Designing a minibinder against an ArsR family transcriptional regulator

The site on this bacterial ArsR family regulator poses a mixed chemical problem. Its helices present leucine, valine, isoleucine and methionine side chains alongside charged lysine, arginine and glutamate, and a 64-residue helical minibinder has to accommodate both kinds.

Target sequence: MTNDQTLAQCCKALGHPARVAILRHLLKVNRCVCGNLVDLLPLAQSTVSQHLKKLKEAGLIRGEIEGPRICYCVDRARVAQLMSLITELEAS

Starting binder sequence: MKMTLEEAKKKVEEIGEKYGEGYAKFLKLAIDSMIEEGASDEEINEAMKQYLELVEIFEELKNQ

In silico complex, binder last:
């Protein structure tokens, strides 16, 4: 996948305020969040699940199974890649 | 209220001046993607509030 394709994926995934808020929260707590992220947002669970799926498809977060529940974690390598691509845009 | 998109553009410029033009360019791409998918002015304005906070987190991560 090219740098332009990666940047476009991330831009699209972060093209919604709820998805930006989710990523901000996960980055700020600096740990995986297990259980229901719905309790952290004023949104229905089906809506939160759709946003989590879009962030996961862009590689910004990962879902990991811990026993009977799913934990969501920031993919730090992907976030670092995005930060590097943003810096490269400055030179363009 | 047509001022919502103008406010978003102004915030993007301010972020570029404060944190670096790379962020401004990135946010323009993100806003363009939102517009292509039919986002309302209100959704764009709300996203801009969230983007400012995200940029501040990214800057903190650079300093770790």
């Amino acid at each position: 996948m090219t740098n332009d394709q990666t940047l476009a994926q991330c831009c699209k995934a972060l093209g919604h305020p709820a998805r930006v808020a989710i990523l901000r929260h996960l980055l700020k707590v600096n740990r995986c969040v297990c259980g229901n992220l719905v309790d952290l947002l004023p949104l229905a669970q089906s809506t939160v699940s759709q946003h989590l799926k879009k962030l996961k498809e862009a590689g910004l977060i990962r879902g990991e199974i811990e026993g009977p529940r799913i934990c969501y974690c920031v993919d730090r390598a992907r976030v670092a890649q995005l930060m590097s691509l943003i810096t490269e845009l400055e030179a363009s | 209220m047509k001022m919502t998109l103008e406010e978003a553009k102004k915030k993007v410029e301010e972020i570029g001046e404060k944190y670096g033009e790379g962020y401004a360019k990135f946010l323009k791409l993100a806003i363009d993607s939102m517009i292509e998918e039919g986002a309302s002015d209100e959704e764009i304005n709300e996203a801009m509030k969230q983007y400012l906070e995200l940029v501040e987190i990214f800057e903190e991560l650079k300093n770790q």

At the start, binder helix 2 sets Phe26 among target Leu7, Cys11, Leu14, Leu82 and Ile86. Binder helix 3 runs along the target from Pro17 to Leu27 and reaches across to Met83.

All structures and outcomes here are computed predictions, not laboratory measurements. Each round mutates the incumbent, the best binder so far, and is judged against it. Mutations carry forward only when a variant becomes the incumbent.

1. What is the binding verdict on Q50A+Y51F+F58Y? Result: Unfavorable, with far weaker predicted binding. Two of these helix 3 mutations remove hydrogen bonds, from binder Gln50 to target Arg24 and from binder Tyr51 to the backbone of target Leu14. The third adds a hydroxyl to a ring surrounded by nonpolar side chains. The variant cannot be placed reliably on the target, and the blame cannot be divided.

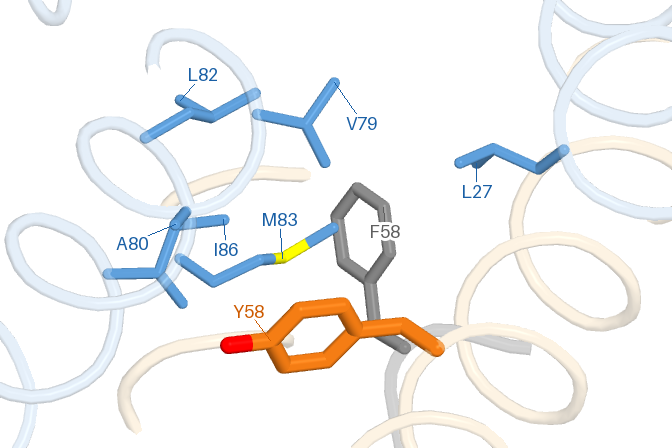
F58Y, with the old side chain gray, the new one orange, and target residues including Leu27, Leu82 and Met83 blue. Dashes in these pictures mark polar contacts in a single prediction; the discussion ignores those that don't recur across predictions.

2. Is binding lost with F26I+L61M? Result: Yes, predicted binding declines sharply. Binder Phe26 gives up a ring that touches five target residues, while binder Leu61, against target Met83, becomes a more flexible methionine. Isoleucine may underfill the ring's space, but there is no dependable model of the complex to check.

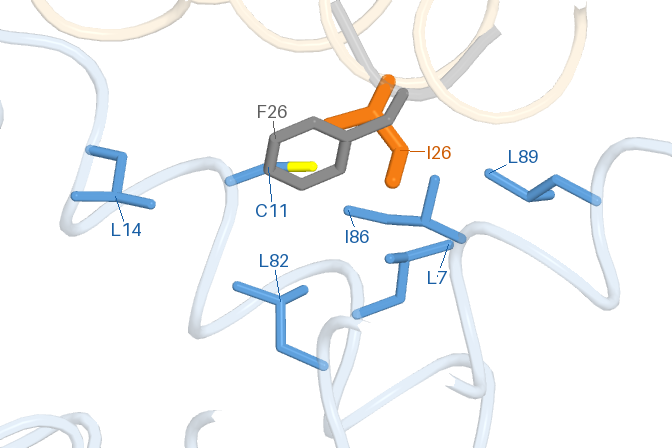
F26I, overlaid on the earlier design's pose, among target Leu7, Cys11, Leu14, Leu82 and Ile86.

3. Does E21K+E53M make this a weaker binder? Result: Yes, it is predicted to be weaker. Binder position 21 only grazes target Glu90 with either charge. Binder Met53 still lies against target Arg24 but cannot form glutamate's salt bridge, which is the likelier cost.

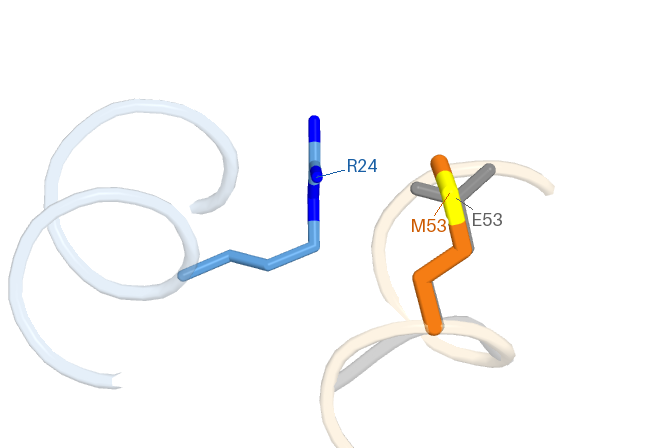
E53M beside target Arg24.

4. Does E21R+A30F leave affinity intact? Result: No, computed affinity drops steeply. Binder Arg21 gains a hydrogen bond to the backbone of target Glu90, and binder Phe30 reaches target Leu14, Gly15 and Val20. However, binder Tyr51 loses its hold on target Leu14 and Val20, suggesting that the new ring crowds a neighbor.

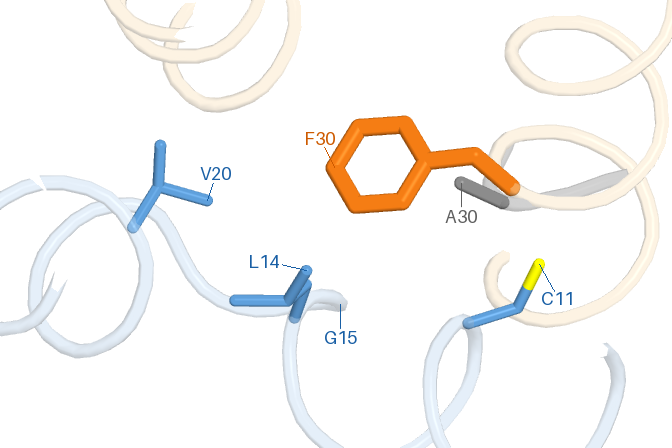
A30F near target Cys11, Leu14, Gly15 and Val20.

5. Which binds more strongly, E21D+S33E+E43Q or the incumbent? Result: Neither; they look equivalent in prediction. Binder Glu33 rests on target Cys11 and Lys12, where serine hardly reaches, while binder positions 21 and 43 stay peripheral. The added contact brings no evident net benefit, and the starting design stays.

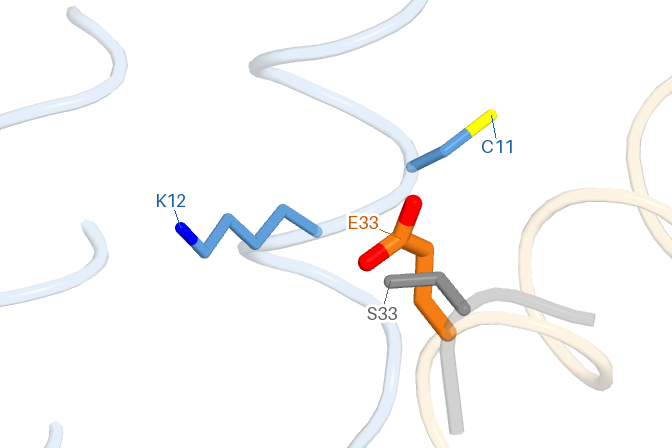
S33E beside target Cys11 and Lys12.

6. What is the verdict on E46R+E53Q+F58M? Result: Unfavorable, with much weaker modelled binding. The binder reverses a charge beside target Pro17, neutralizes its partner for target Arg24, and loses the ring lying among target Leu27, Val79, Leu82, Met83 and Ile86. Any of these could matter, and no trustworthy bound arrangement emerges.

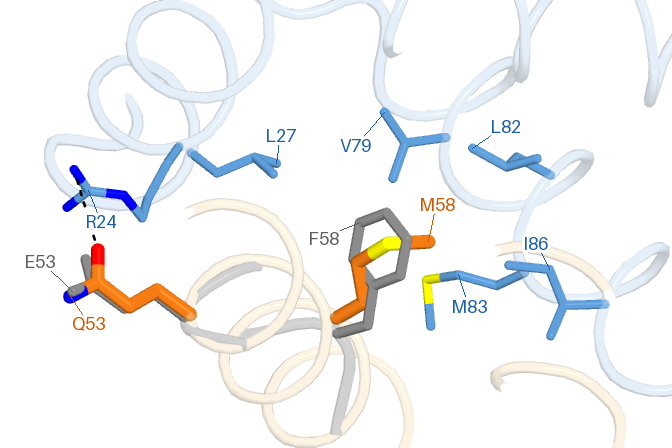
F58M and E53Q with target residues including Arg24, Leu27 and Met83.

7. Is binding lost with G22K+K62E? Result: Yes, predicted binding declines. Binder Lys22 meets target Ile86, Thr87 and Glu90, hydrogen bonding to the threonine, and binder Glu62 touches target Met83. Meanwhile binder Phe26 loses target Leu7 and Leu82, and binder Leu29 trades target Cys11 for Leu89. A long side chain in place of glycine may shift helix 2.

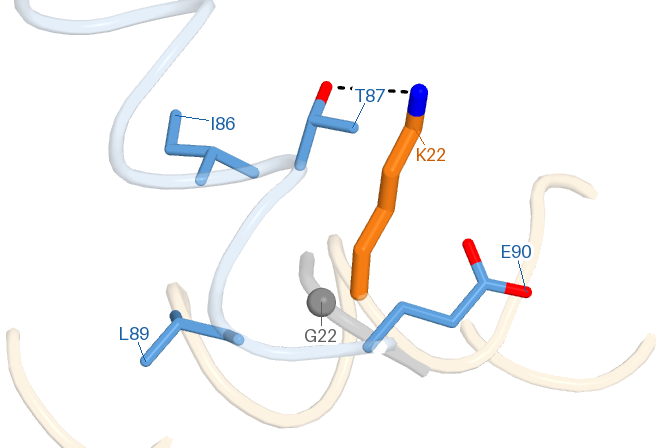
G22K near target Ile86, Thr87, Leu89 and Glu90.

8. Does G22K alone make a weaker binder? Result: Yes, far weaker in prediction. Binder Lys22 meets the same residues without the hydrogen bond. Binder Phe26 again loses target Leu7 and Leu82, and binder Phe58 loses target Leu27. Lysine appears to gain edge contacts at the expense of central ones, a cost that K62E seems to soften in round 7.

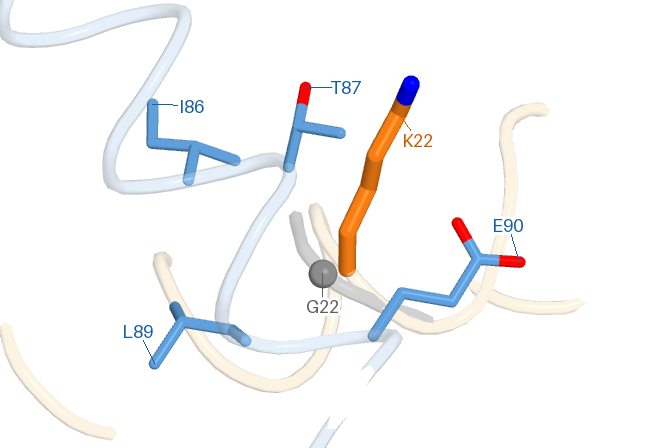
G22K alone, with target Ile86, Thr87, Leu89 and Glu90.

9. Does L61V leave affinity intact? Result: No, expected affinity drops greatly. Both side chains, near the end of binder helix 3, touch target Met83, so the contacts do not explain the loss. Valine's shorter reach and lower helix propensity are possible causes.

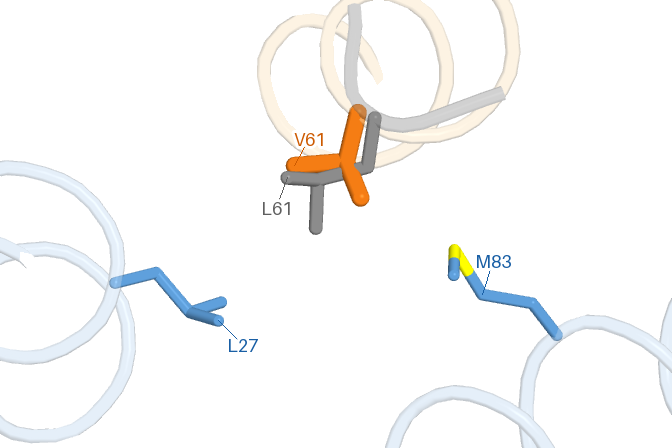
L61V near target Leu27 and Met83.

10. Which binds more strongly, A30N+Q50L or the incumbent? Result: The incumbent, by a wide predicted margin. Binder Leu50 keeps target Pro17 and Val20 but loses Ala21 and the hydrogen bond to Arg24. Binder Asn30 brings a polar amide against target Cys11, while binder Phe26 and Leu29 shed contacts. Either mutation could be responsible.

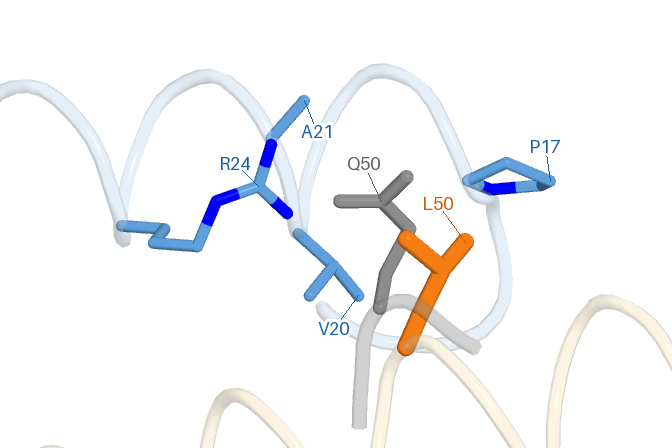
Q50L with target Pro17, Val20, Ala21 and Arg24.

11. What is the verdict on Q50V+K62R? Result: Unfavorable, with far weaker computed binding. Binder Arg62 gains a hydrogen bond to target Thr87, but binder Val50 loses target Pro17 and the bond to Arg24. All three nonpolar replacements of binder Gln50 fare badly, which suggests that its amide matters, although none is tested alone.

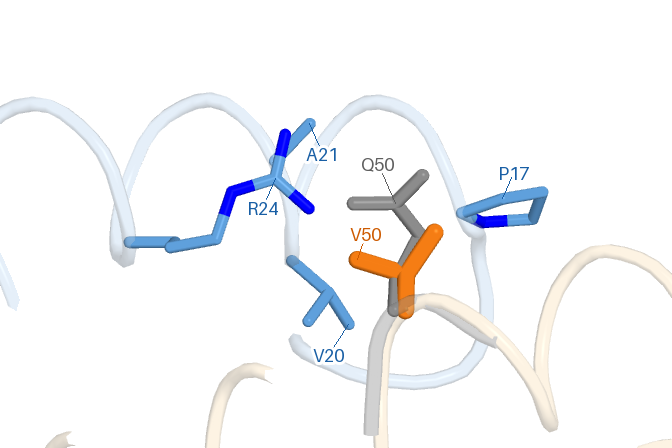
Q50V with target Pro17, Val20, Ala21 and Arg24.

12. Is binding lost with Y23F? Result: Yes, modelled binding declines. This helix 2 ring leans on target Ile86 with or without its hydroxyl. Binder Phe58 loses touch with target Val79, hinting at a small shift, but the hydroxyl's role remains unexplained.

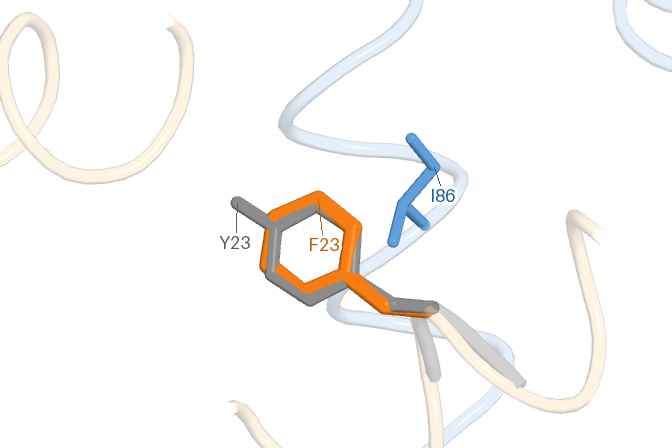
Y23F beside target Ile86.

13. Does F26L+L29M make a weaker binder? Result: Yes, it is predicted to be much weaker. Binder Leu26 retains only target Cys11 and Ile86. Binder Met29 picks up target Leu7, but not Leu14 or Leu82. As in round 2, a smaller aliphatic side chain seems a poor substitute for the ring, though a second mutation again clouds the comparison.

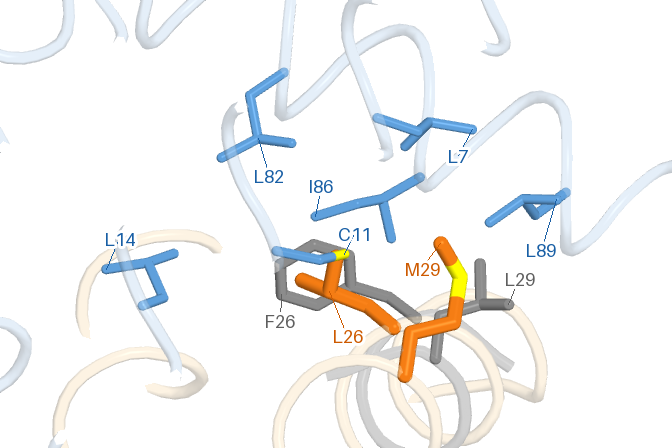
F26L and L29M among target Leu7, Cys11, Leu14, Leu82 and Ile86.

14. Does A30I+S33F leave affinity unchanged? Result: No, predicted affinity increases. Two small helix 2 residues that scarcely reach the target become larger and hydrophobic. Binder Ile30 meets target Cys11 and Leu14, and binder Phe33 covers target Ala8, Cys11 and Lys12. The added nonpolar burial probably outweighs a few contacts lost elsewhere. The pair shares the credit, and this variant becomes the incumbent.

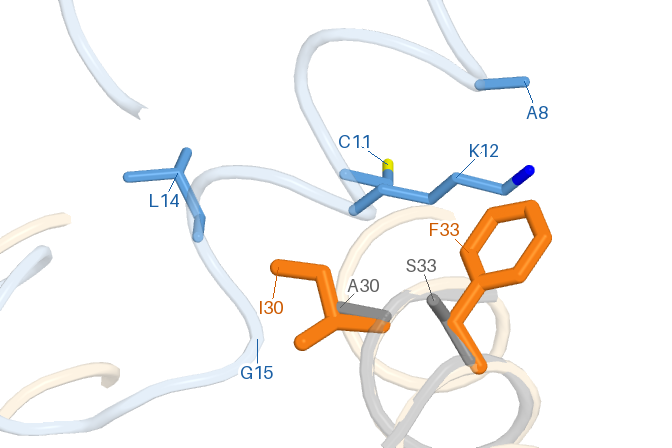
S33F and A30I with target Ala8, Cys11, Lys12 and Leu14.

15. Which binds more strongly, G22D+Y23R+K62M or the incumbent? Result: The incumbent is expected to bind far more strongly. The variant puts two charged side chains near nonpolar target Ile86 and replaces binder Lys62, which now rests on target Met83. Burying charge may be costly, but the variant's placement is too uncertain to tell.

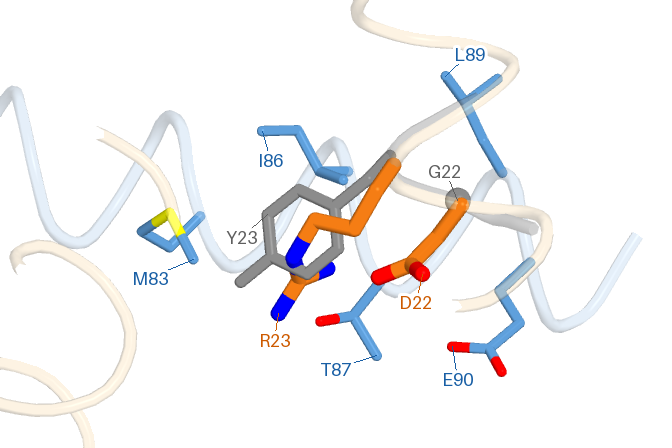
G22D and Y23R near target Met83, Ile86, Thr87 and Glu90.

16. What is the verdict on Y51L? Result: Favorable, with stronger predicted binding. Binder Leu51 keeps target Val20 and gives up the hydrogen bond to the backbone of target Leu14. Binder Glu46 regains target Pro17, and binder Leu54 adds target Leu23 and Arg24. The smaller side chain may let helix 3 settle closer. Y51L joins the incumbent.

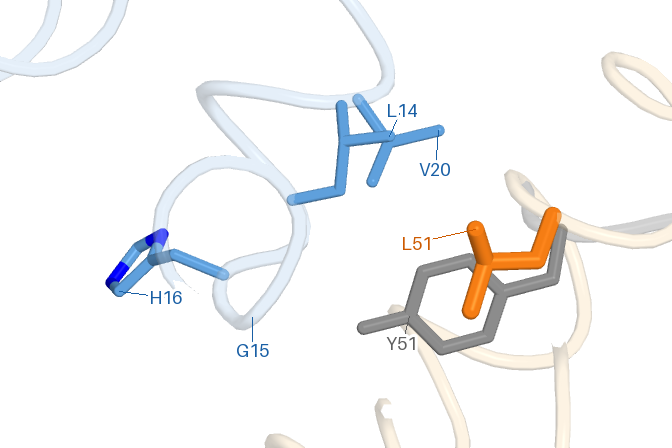
Y51L with target Leu14, Gly15, His16 and Val20.

17. Is binding lost with A8V+E21Q+E37D? Result: No, computed binding improves. Binder position 8, in helix 1, makes no lasting target contact. Binder Gln21 skims target Glu90, and binder Asp37 now brushes target Lys12. Removing a negative charge near that glutamate may help, but such faint contacts do not explain the gain. All three mutations join the incumbent.

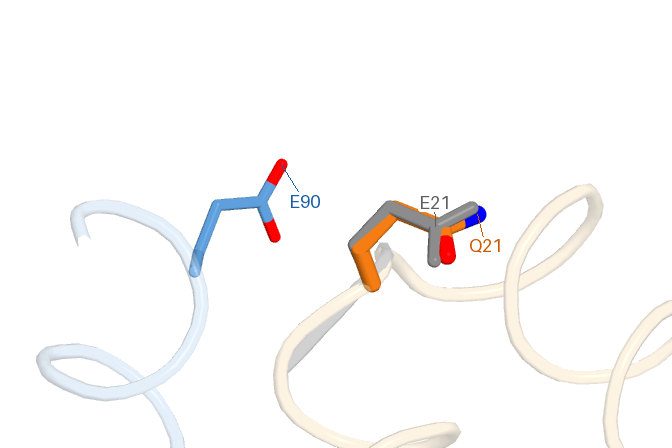
E21Q near target Glu90.

18. Does I30V make a weaker binder? Result: Not weaker, just equivalent in prediction. Binder Val30 keeps target Cys11 but loses Leu14, and binder Phe26 loses target Leu82. Isoleucine's extra carbon seems dispensable in this background. The incumbent stays, with Ile30.

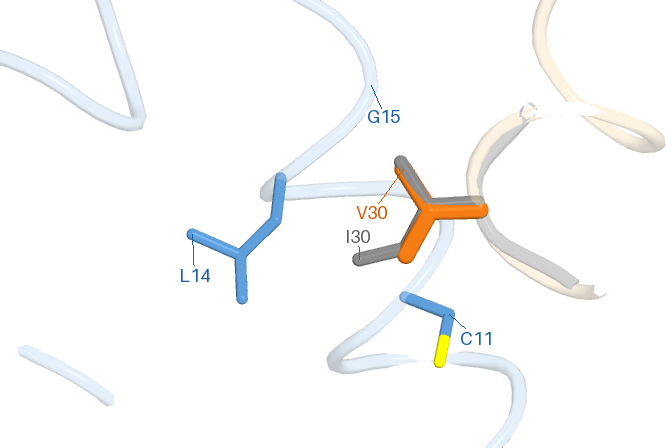
I30V near target Cys11, Leu14 and Gly15.

The best design carries A8V+E21Q+A30I+S33F+E37D+Y51L. Its interface is confidently modelled, and it is predicted to bind far more strongly than the start.

Final binder sequence: MKMTLEEVKKKVEEIGEKYGQGYAKFLKLIIDFMIEDGASDEEINEAMKQLLELVEIFEELKNQ

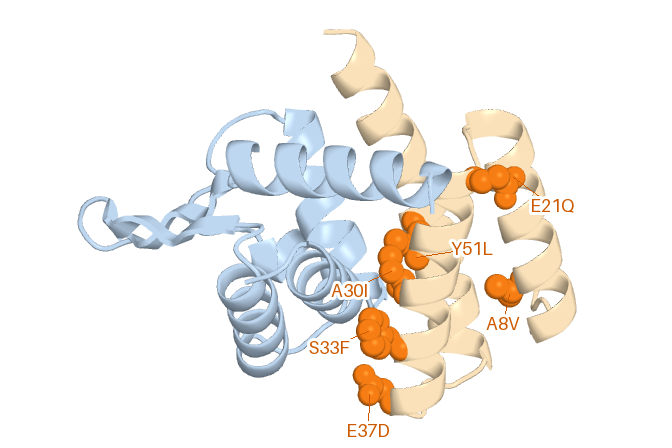
The final complex, with the target pale blue, the binder pale orange, and side chains that differ from the start as orange spheres.

What does this target want from a binder? The predictions favor a broad hydrophobic face with polar partners for target Arg24. On binder helix 2, that means phenylalanine at 26, tyrosine at 23, and isoleucine or valine at 30 together with phenylalanine at 33. On binder helix 3, they favor leucine at 51 and 61. They also support keeping binder Phe58 against the nonpolar patch around target Leu82 and Met83, and binder Gln50 and Glu53 for their hydrogen bond and salt bridge to target Arg24, although this evidence comes from combined mutations.

The predictions disfavor lysine in place of binder Gly22 and valine at 61. Less certainly, they disfavor aliphatic replacements at binder position 26, a bulky ring or polar amide at 30, and new charges facing target Ile86. Added contacts tend to fare poorly when they substantially disturb the packing already in place.